User: The target is UPF0235 protein C15orf40 homolog, from Tetrapoda.

Target sequence: MLRQRGRGSEEGMLRRCWRPVAGMSSKGKEQHKKAVKPPASGPVGIDKNGSVTIAIHAKPGSKLNAVTDVTTEAVGIAIAAPPSDGEANAELCRYLSKVLEIKKSDIVLEKGGKSRDKVVKLLVSRTPEAVLEKLKKEAAAS

Starting minibinder: SRYEYERQIRELEREVMRTVREHRLSPNFMYLFLRMLRNIREQSESMELRVLYAREFSENFIEELRKMARERAAENQ

In silico complex, binder last:
Amino acid sequence: MLRQRGRGSEEGMLRRCWRPVAGMSSKGKEQHKKAVKPPASGPVGIDKNGSVTIAIHAKPGSKLNAVTDVTTEAVGIAIAAPPSDGEANAELCRYLSKVLEIKKSDIVLEKGGKSRDKVVKLLVSRTPEAVLEKLKKEAAAS
Amino acid sequence: SRYEYERQIRELEREVMRTVREHRLSPNFMYLFLRMLRNIREQSESMELRVLYAREFSENFIEELRKMARERAAENQ
């Protein structure tokens, strides 16, 4: 299974940083350790350069563009374009540009050009939380 | 004391911020660090344990930031 490298290295980095903390208590009373866990990873993260990435599960051939769901694994997006890789990819980026209010030139399809499981990178300075909130708001509006 | 806890946490925050700036890394890495500090605070009952966890995490986090900066430099060659 590929690590979510194109979506962001956040979870892997935090896990590496957290492992020694989890082992600091040598007393065997691990209830103190259970109270401190790293935040759960979501579909919006950051990559090794700090750019925001979005893991997407694409659903082409739809009547309308829509954010269908936001899970811990991916943002489901219905795409109003034929299942052709090129047309679906172009429409996905155009739709995300509208939803996120980001220029299309600042949205890069980093992985999954021929797959329904895609990763998009944003070239703008935004926090993952702000991006996730916009996507959740769009999902609720459908 | 709470004053000493706050002072030690601020020191860690400053060190991480300096590292982010020195390597010209995205501000999102500082955001990530602050999010973890909040998580530690919310889940830890002892101020001593909070400081211990924060210190260990910050040291590891700085090491990861430096590793990422090295990897970025290698990819740009």

All structures and binding effects here are computed predictions, not laboratory measurements.

How is binding affected by F61->Y in the binder?

Model: It isn't, really, in the prediction. Either ring, on the binder's third helix, rests against target M13 and C17, so the added hydroxyl seems tolerated. The starting design stays.

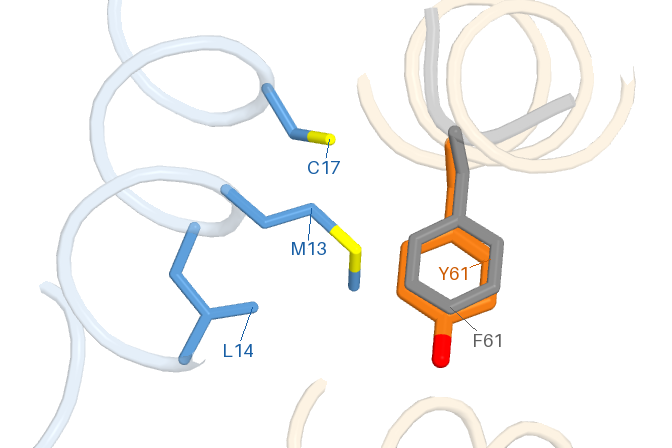
F61->Y beside target M13, L14 and C17, with the old side chain gray, the new one orange and target residues blue. Each close-up shows one of several predicted models, with close polar atoms joined by dashes; a bond that most other predictions lack is treated as absent in the text.

User: Does N28->S/Q43->N/Y53->Q push affinity up or down?

Model: Down, as modelled. Binder N28 hydrogen-bonds to the backbone of target G50 and R126, Q43 to that of target K37, and Y53 lies against target V21, K33 and V36. Smaller replacements may fall short, but the variant cannot be placed reliably.

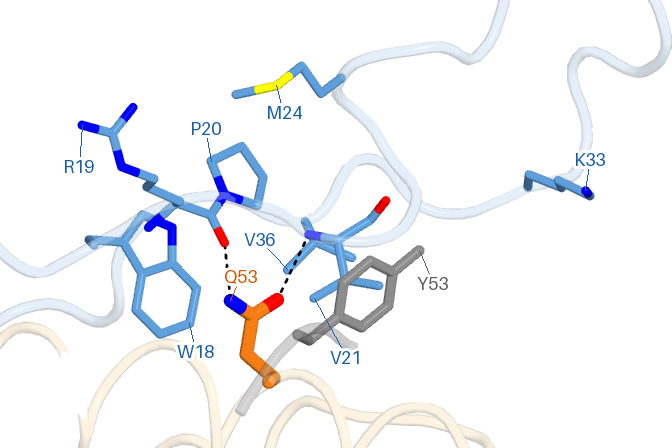
Y53->Q with target V21, K33 and V36.

User: What happens when the binder carries N39->E/E56->M/F57->A?

Model: Predicted binding deteriorates. Binder N39 touches target P39 and E56 touches target M24, while F57 covers target L14, C17 and W18. Losing that ring could be costly, though the new arrangement is uncertain and no mutation is isolated.

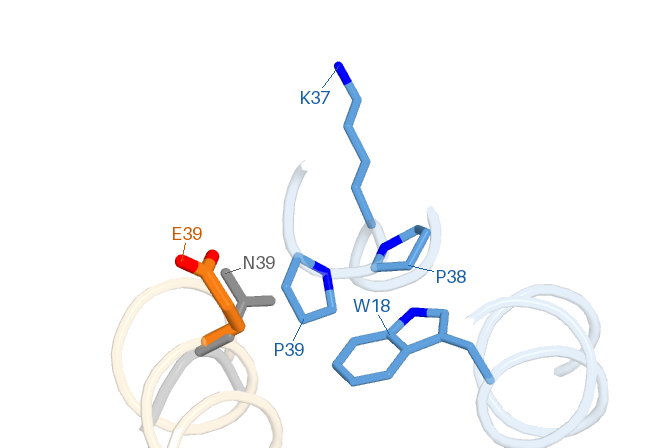
N39->E with target W18, K37, P38 and P39.

User: Would N28->T/M36->V/F57->M compromise the binder's hold?

Model: Yes, a weaker hold is predicted. Besides altering N28 and F57, this shortens binder M36, which reaches target L14, W18, P38 and P39. No dependable binding geometry emerges to show which matters.

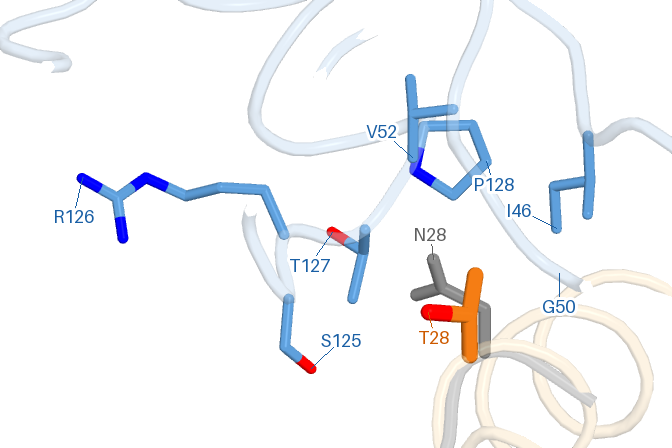
N28->T with target I46, G50 and R126.

User: Would N39->W be a gain or a loss?

Model: A large predicted gain. On the binder's second helix, asparagine touches only target P39, whereas tryptophan spans target W18, K37, P38 and P39. Its broad face probably suits the aromatic and proline rings. Binder Y53 also gains target W18, while M36 relinquishes target W18 and P39. This becomes the best design so far.

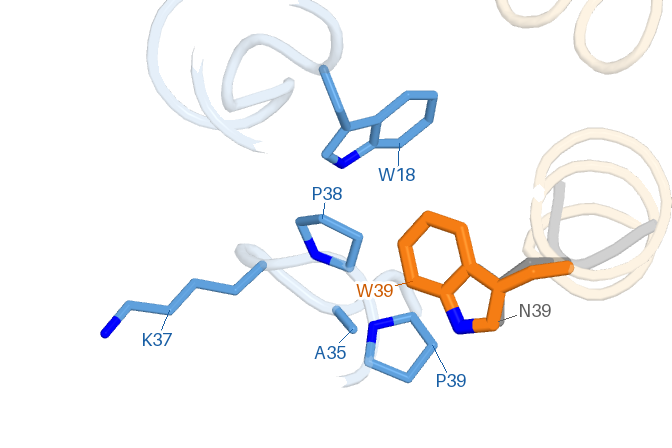
N39->W with target W18, K37, P38 and P39.

User: Pick the word for N28->H/I40->M/M68->Q: stronger or weaker binding?

Model: Weaker, and by a lot in the prediction. The mutations replace binder N28's hydrogen-bonding amide, I40 against target W18, and M68 against target M13. With no trustworthy placement, the cause remains open.

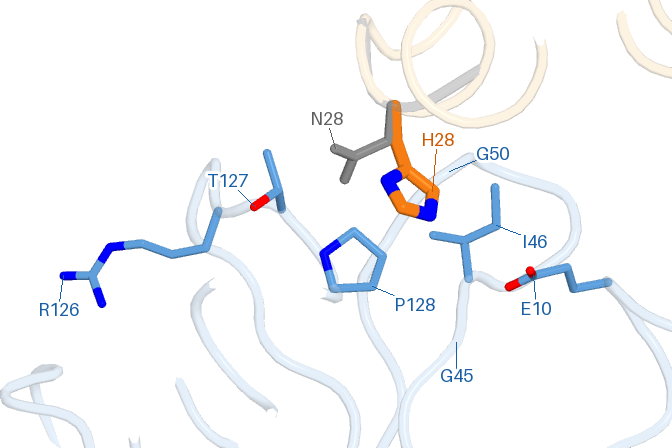
N28->H, with the variant overlaid on the earlier design's pose, near target I46, G50 and R126.

User: How is binding affected by F57->Y?

Model: Very negatively, the model suggests, and the variant finds no reliable position. Binder F57 sits against target L14, C17 and W18, a nonpolar patch that may accommodate a hydroxyl poorly.

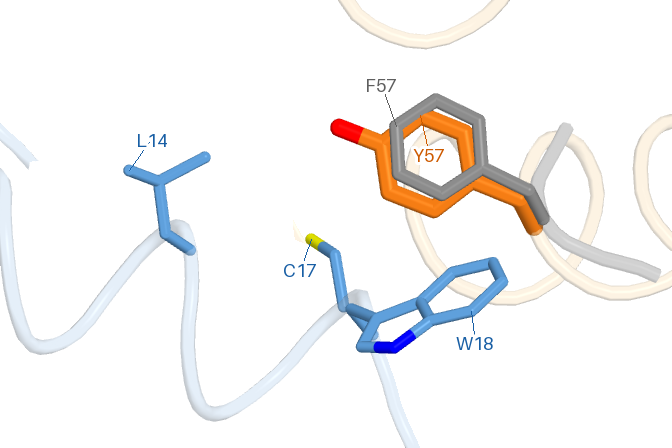
F57->Y with target L14, C17 and W18.

User: Does S26->H/F29->V/E75->P move affinity up or down?

Model: Far down, as computed. Binder H26 lacks serine's hydrogen bond to the target G50 backbone. V29 keeps none of phenylalanine's contacts with target M13, I46, N49 and G50. P75 loses the salt bridge to target K48 and may disturb its own helix.

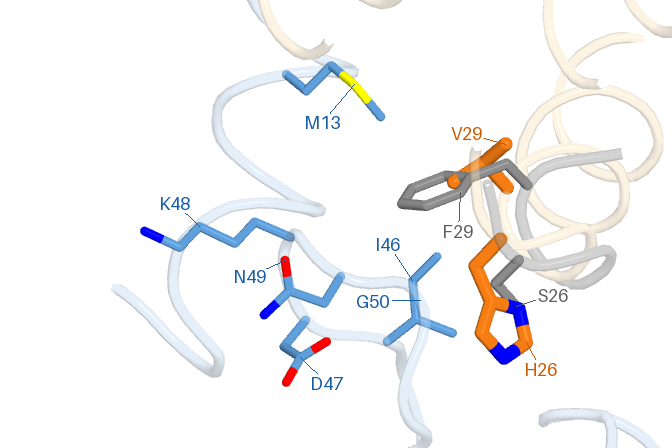
F29->V and S26->H with target M13, I46, N49 and G50.

User: What happens to binding with E75->W?

Model: It is expected to stay level. The binder loses its salt bridge to target K48 and the tryptophan finds no lasting partner, so that bridge looks dispensable. The N39->W design remains the best design so far.

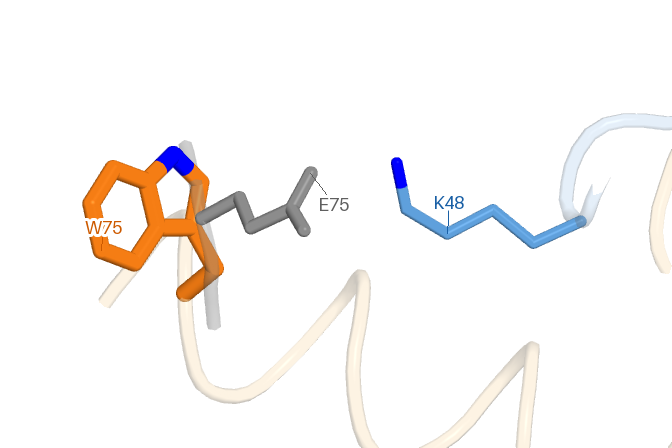
E75->W with target K48.

User: Would F29->M compromise the hold?

Model: Yes, the modelled hold weakens. At the start of the binder's second helix, methionine keeps target M13 but loses target I46, N49 and G50. The ring seems better shaped to bridge the target's helix and its neighboring strand and loop.

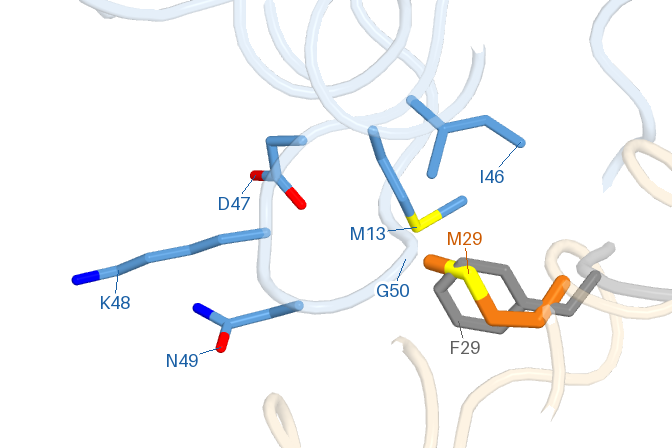
F29->M with target M13, I46, N49 and G50.

User: Is F29->M/W39->Y/Y53->K a gain or a loss?

Model: A large predicted loss. Binder M29 again reaches only target M13. Y39 keeps target W18 and P39 but drops K37 and P38, and K53 loses tyrosine's contacts with target W18 and K34. The decline exceeds that of F29->M alone, suggesting the other two together add to it.

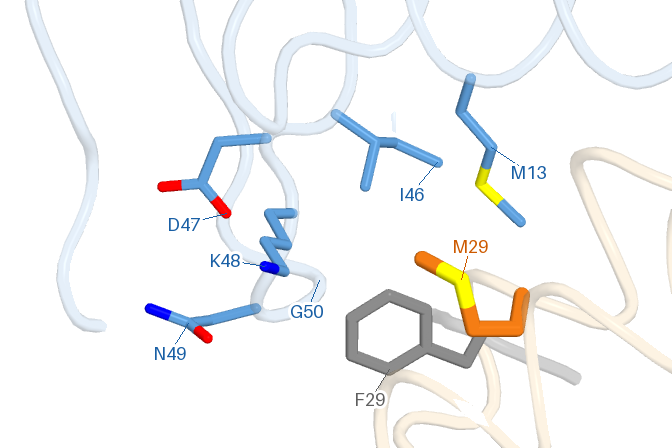
F29->M in the triple variant, with target M13, I46, N49 and G50.

User: Stronger or weaker with W39->Y/Y53->G/N60->G?

Model: Weaker, by prediction. Binder Y39 again covers less than tryptophan, G53 merely grazes target V21, and G60 loses asparagine's hydrogen bond to the target C17 backbone. Glycines may also loosen the binder's third helix.

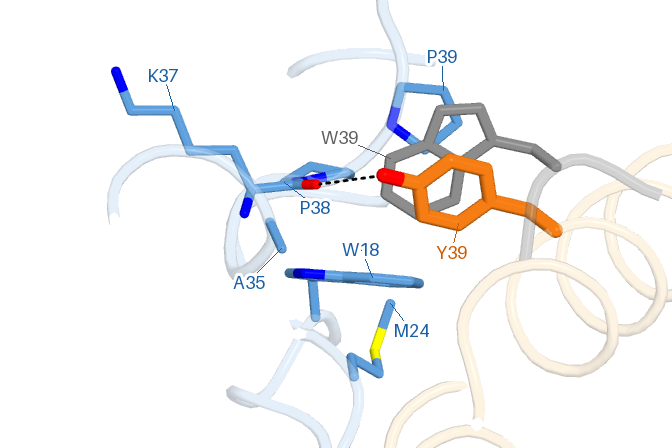
W39->Y with target W18, K37, P38 and P39.

User: How is binding affected by R35->K/F57->Y/E64->Q?

Model: Very negatively, as modelled. Binder K35 preserves the salt bridge to target E10, but Y57 loses target L14 and neutral Q64 loses the salt bridge to target R16. F57->Y alone already causes a large predicted drop, so the others' share is unclear.

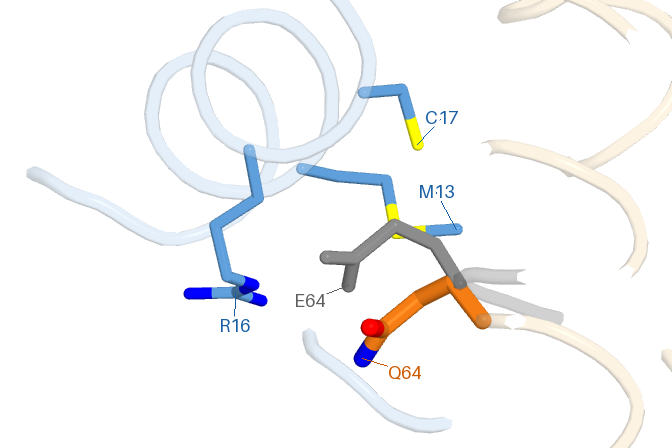
E64->Q with target M13, R16 and C17.

User: Does I40->V send affinity up or down?

Model: Down, in the prediction. Both side chains touch target W18, but binder F29, L32 and M36 lose target I46, L14 and P38, respectively. The smaller valine may shift how the second helix sits.

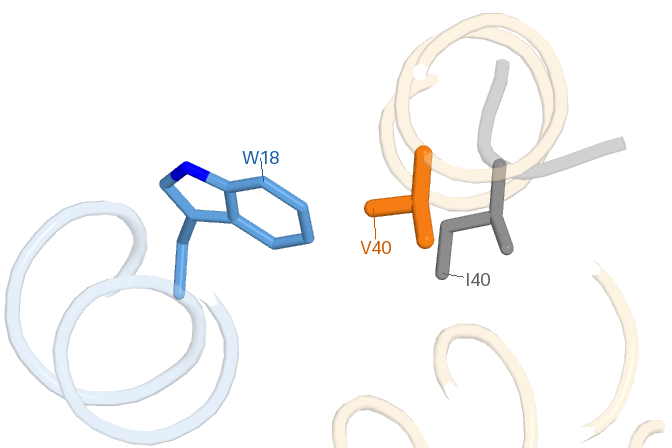
I40->V with target W18.

User: What happens when the binder carries E64->R?

Model: Predicted binding deteriorates sharply. Arginine still lies along target M13, R16 and C17, but the salt bridge to R16 gives way to two positive charges close together. Lost attraction and added repulsion are the likely explanation.

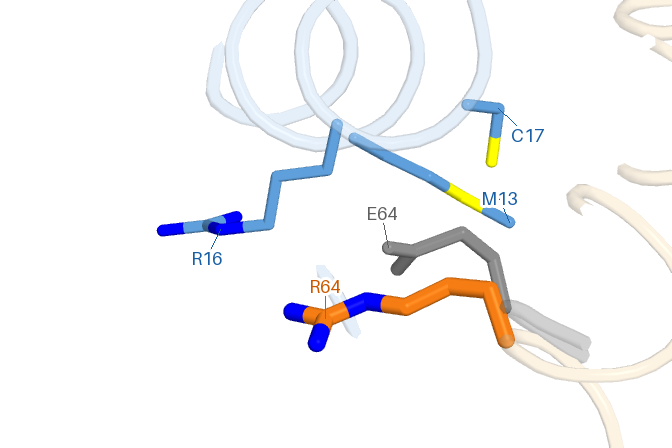
E64->R with target M13, R16 and C17.

User: Would Y31->W/L49->Y/E56->V compromise the hold?

Model: Unlikely; it is predicted to tighten greatly. Binder W31 stays against target T127 and P128, though without tyrosine's hydrogen bond to target E129. Y49 makes no consistent contact, where leucine only brushed target H32. V56 settles against target V21 and M24, where glutamate hardly reached M24. Binder L52 also gains target M24, F61 gains target L14, and Q43 gains target W18 as Y53 loses it. Better nonpolar matching is plausible, but no mutation can be credited alone. All three carry forward as the best design so far.

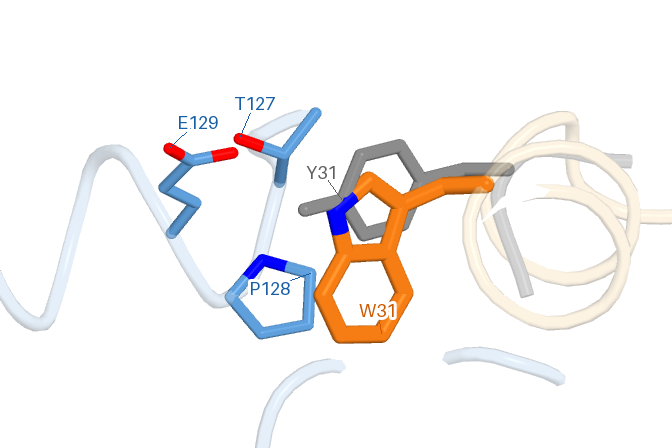
Y31->W with target T127, P128 and E129.

User: Would I40->V/S44->T/F57->A be a gain or a loss?

Model: A large computed loss. Binder V40 still meets target W18, and loop residue T44 skims target K33 instead of H32. A57 only grazes target C17 and V21, giving up L14 and W18. That fits a need for the phenyl ring, although I40->V is also unfavorable alone.

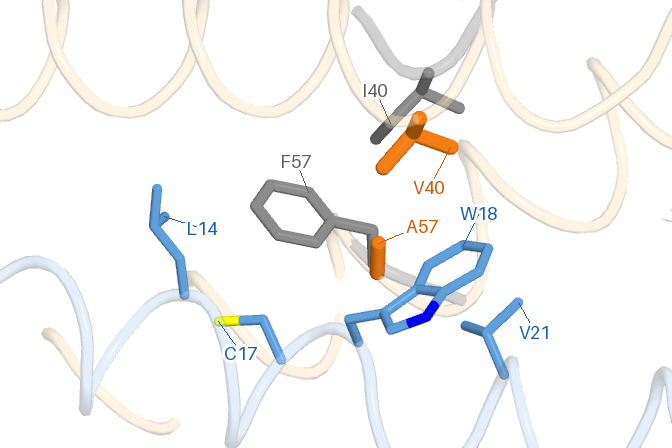
F57->A and I40->V with target L14, C17, W18 and V21.

User: Which design is best overall, and what does this target want?

Model: The best carries Y31->W/N39->W/L49->Y/E56->V, with a confidently modelled interface and far better predicted binding than the start.

Final sequence: SRYEYERQIRELEREVMRTVREHRLSPNFMWLFLRMLRWIREQSESMEYRVLYARVFSENFIEELRKMARERAAENQ

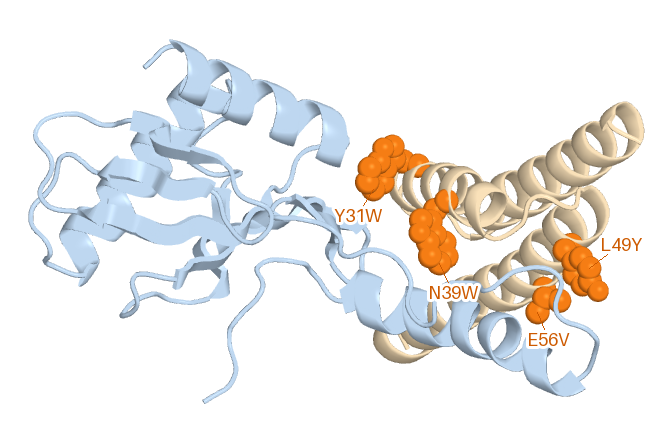
The final complex, with the target pale blue, the binder pale orange and side chains that differ from the start as orange spheres.

The predictions favor broad nonpolar coverage of the target helix bearing M13, L14, C17 and W18, and of its neighbors. Single mutations support tryptophan at binder 39 against target W18 and the prolines, phenylalanine at 29 and 57, isoleucine at 40, and glutamate over arginine at 64, facing target R16.

Less directly, they favor V56 beside target V21 and M24, and W31 by target P128. Binder L32, M36 and Y53 add packing, and S26, N28, Q43 and N60 bond to the target's backbone, but none is tested alone. Position 61 accepts phenylalanine or tyrosine, and the salt bridge from 75 appears optional.

They argue against a hydroxyl on the ring at 57, smaller side chains at 29 or 40, and a positive charge at 64.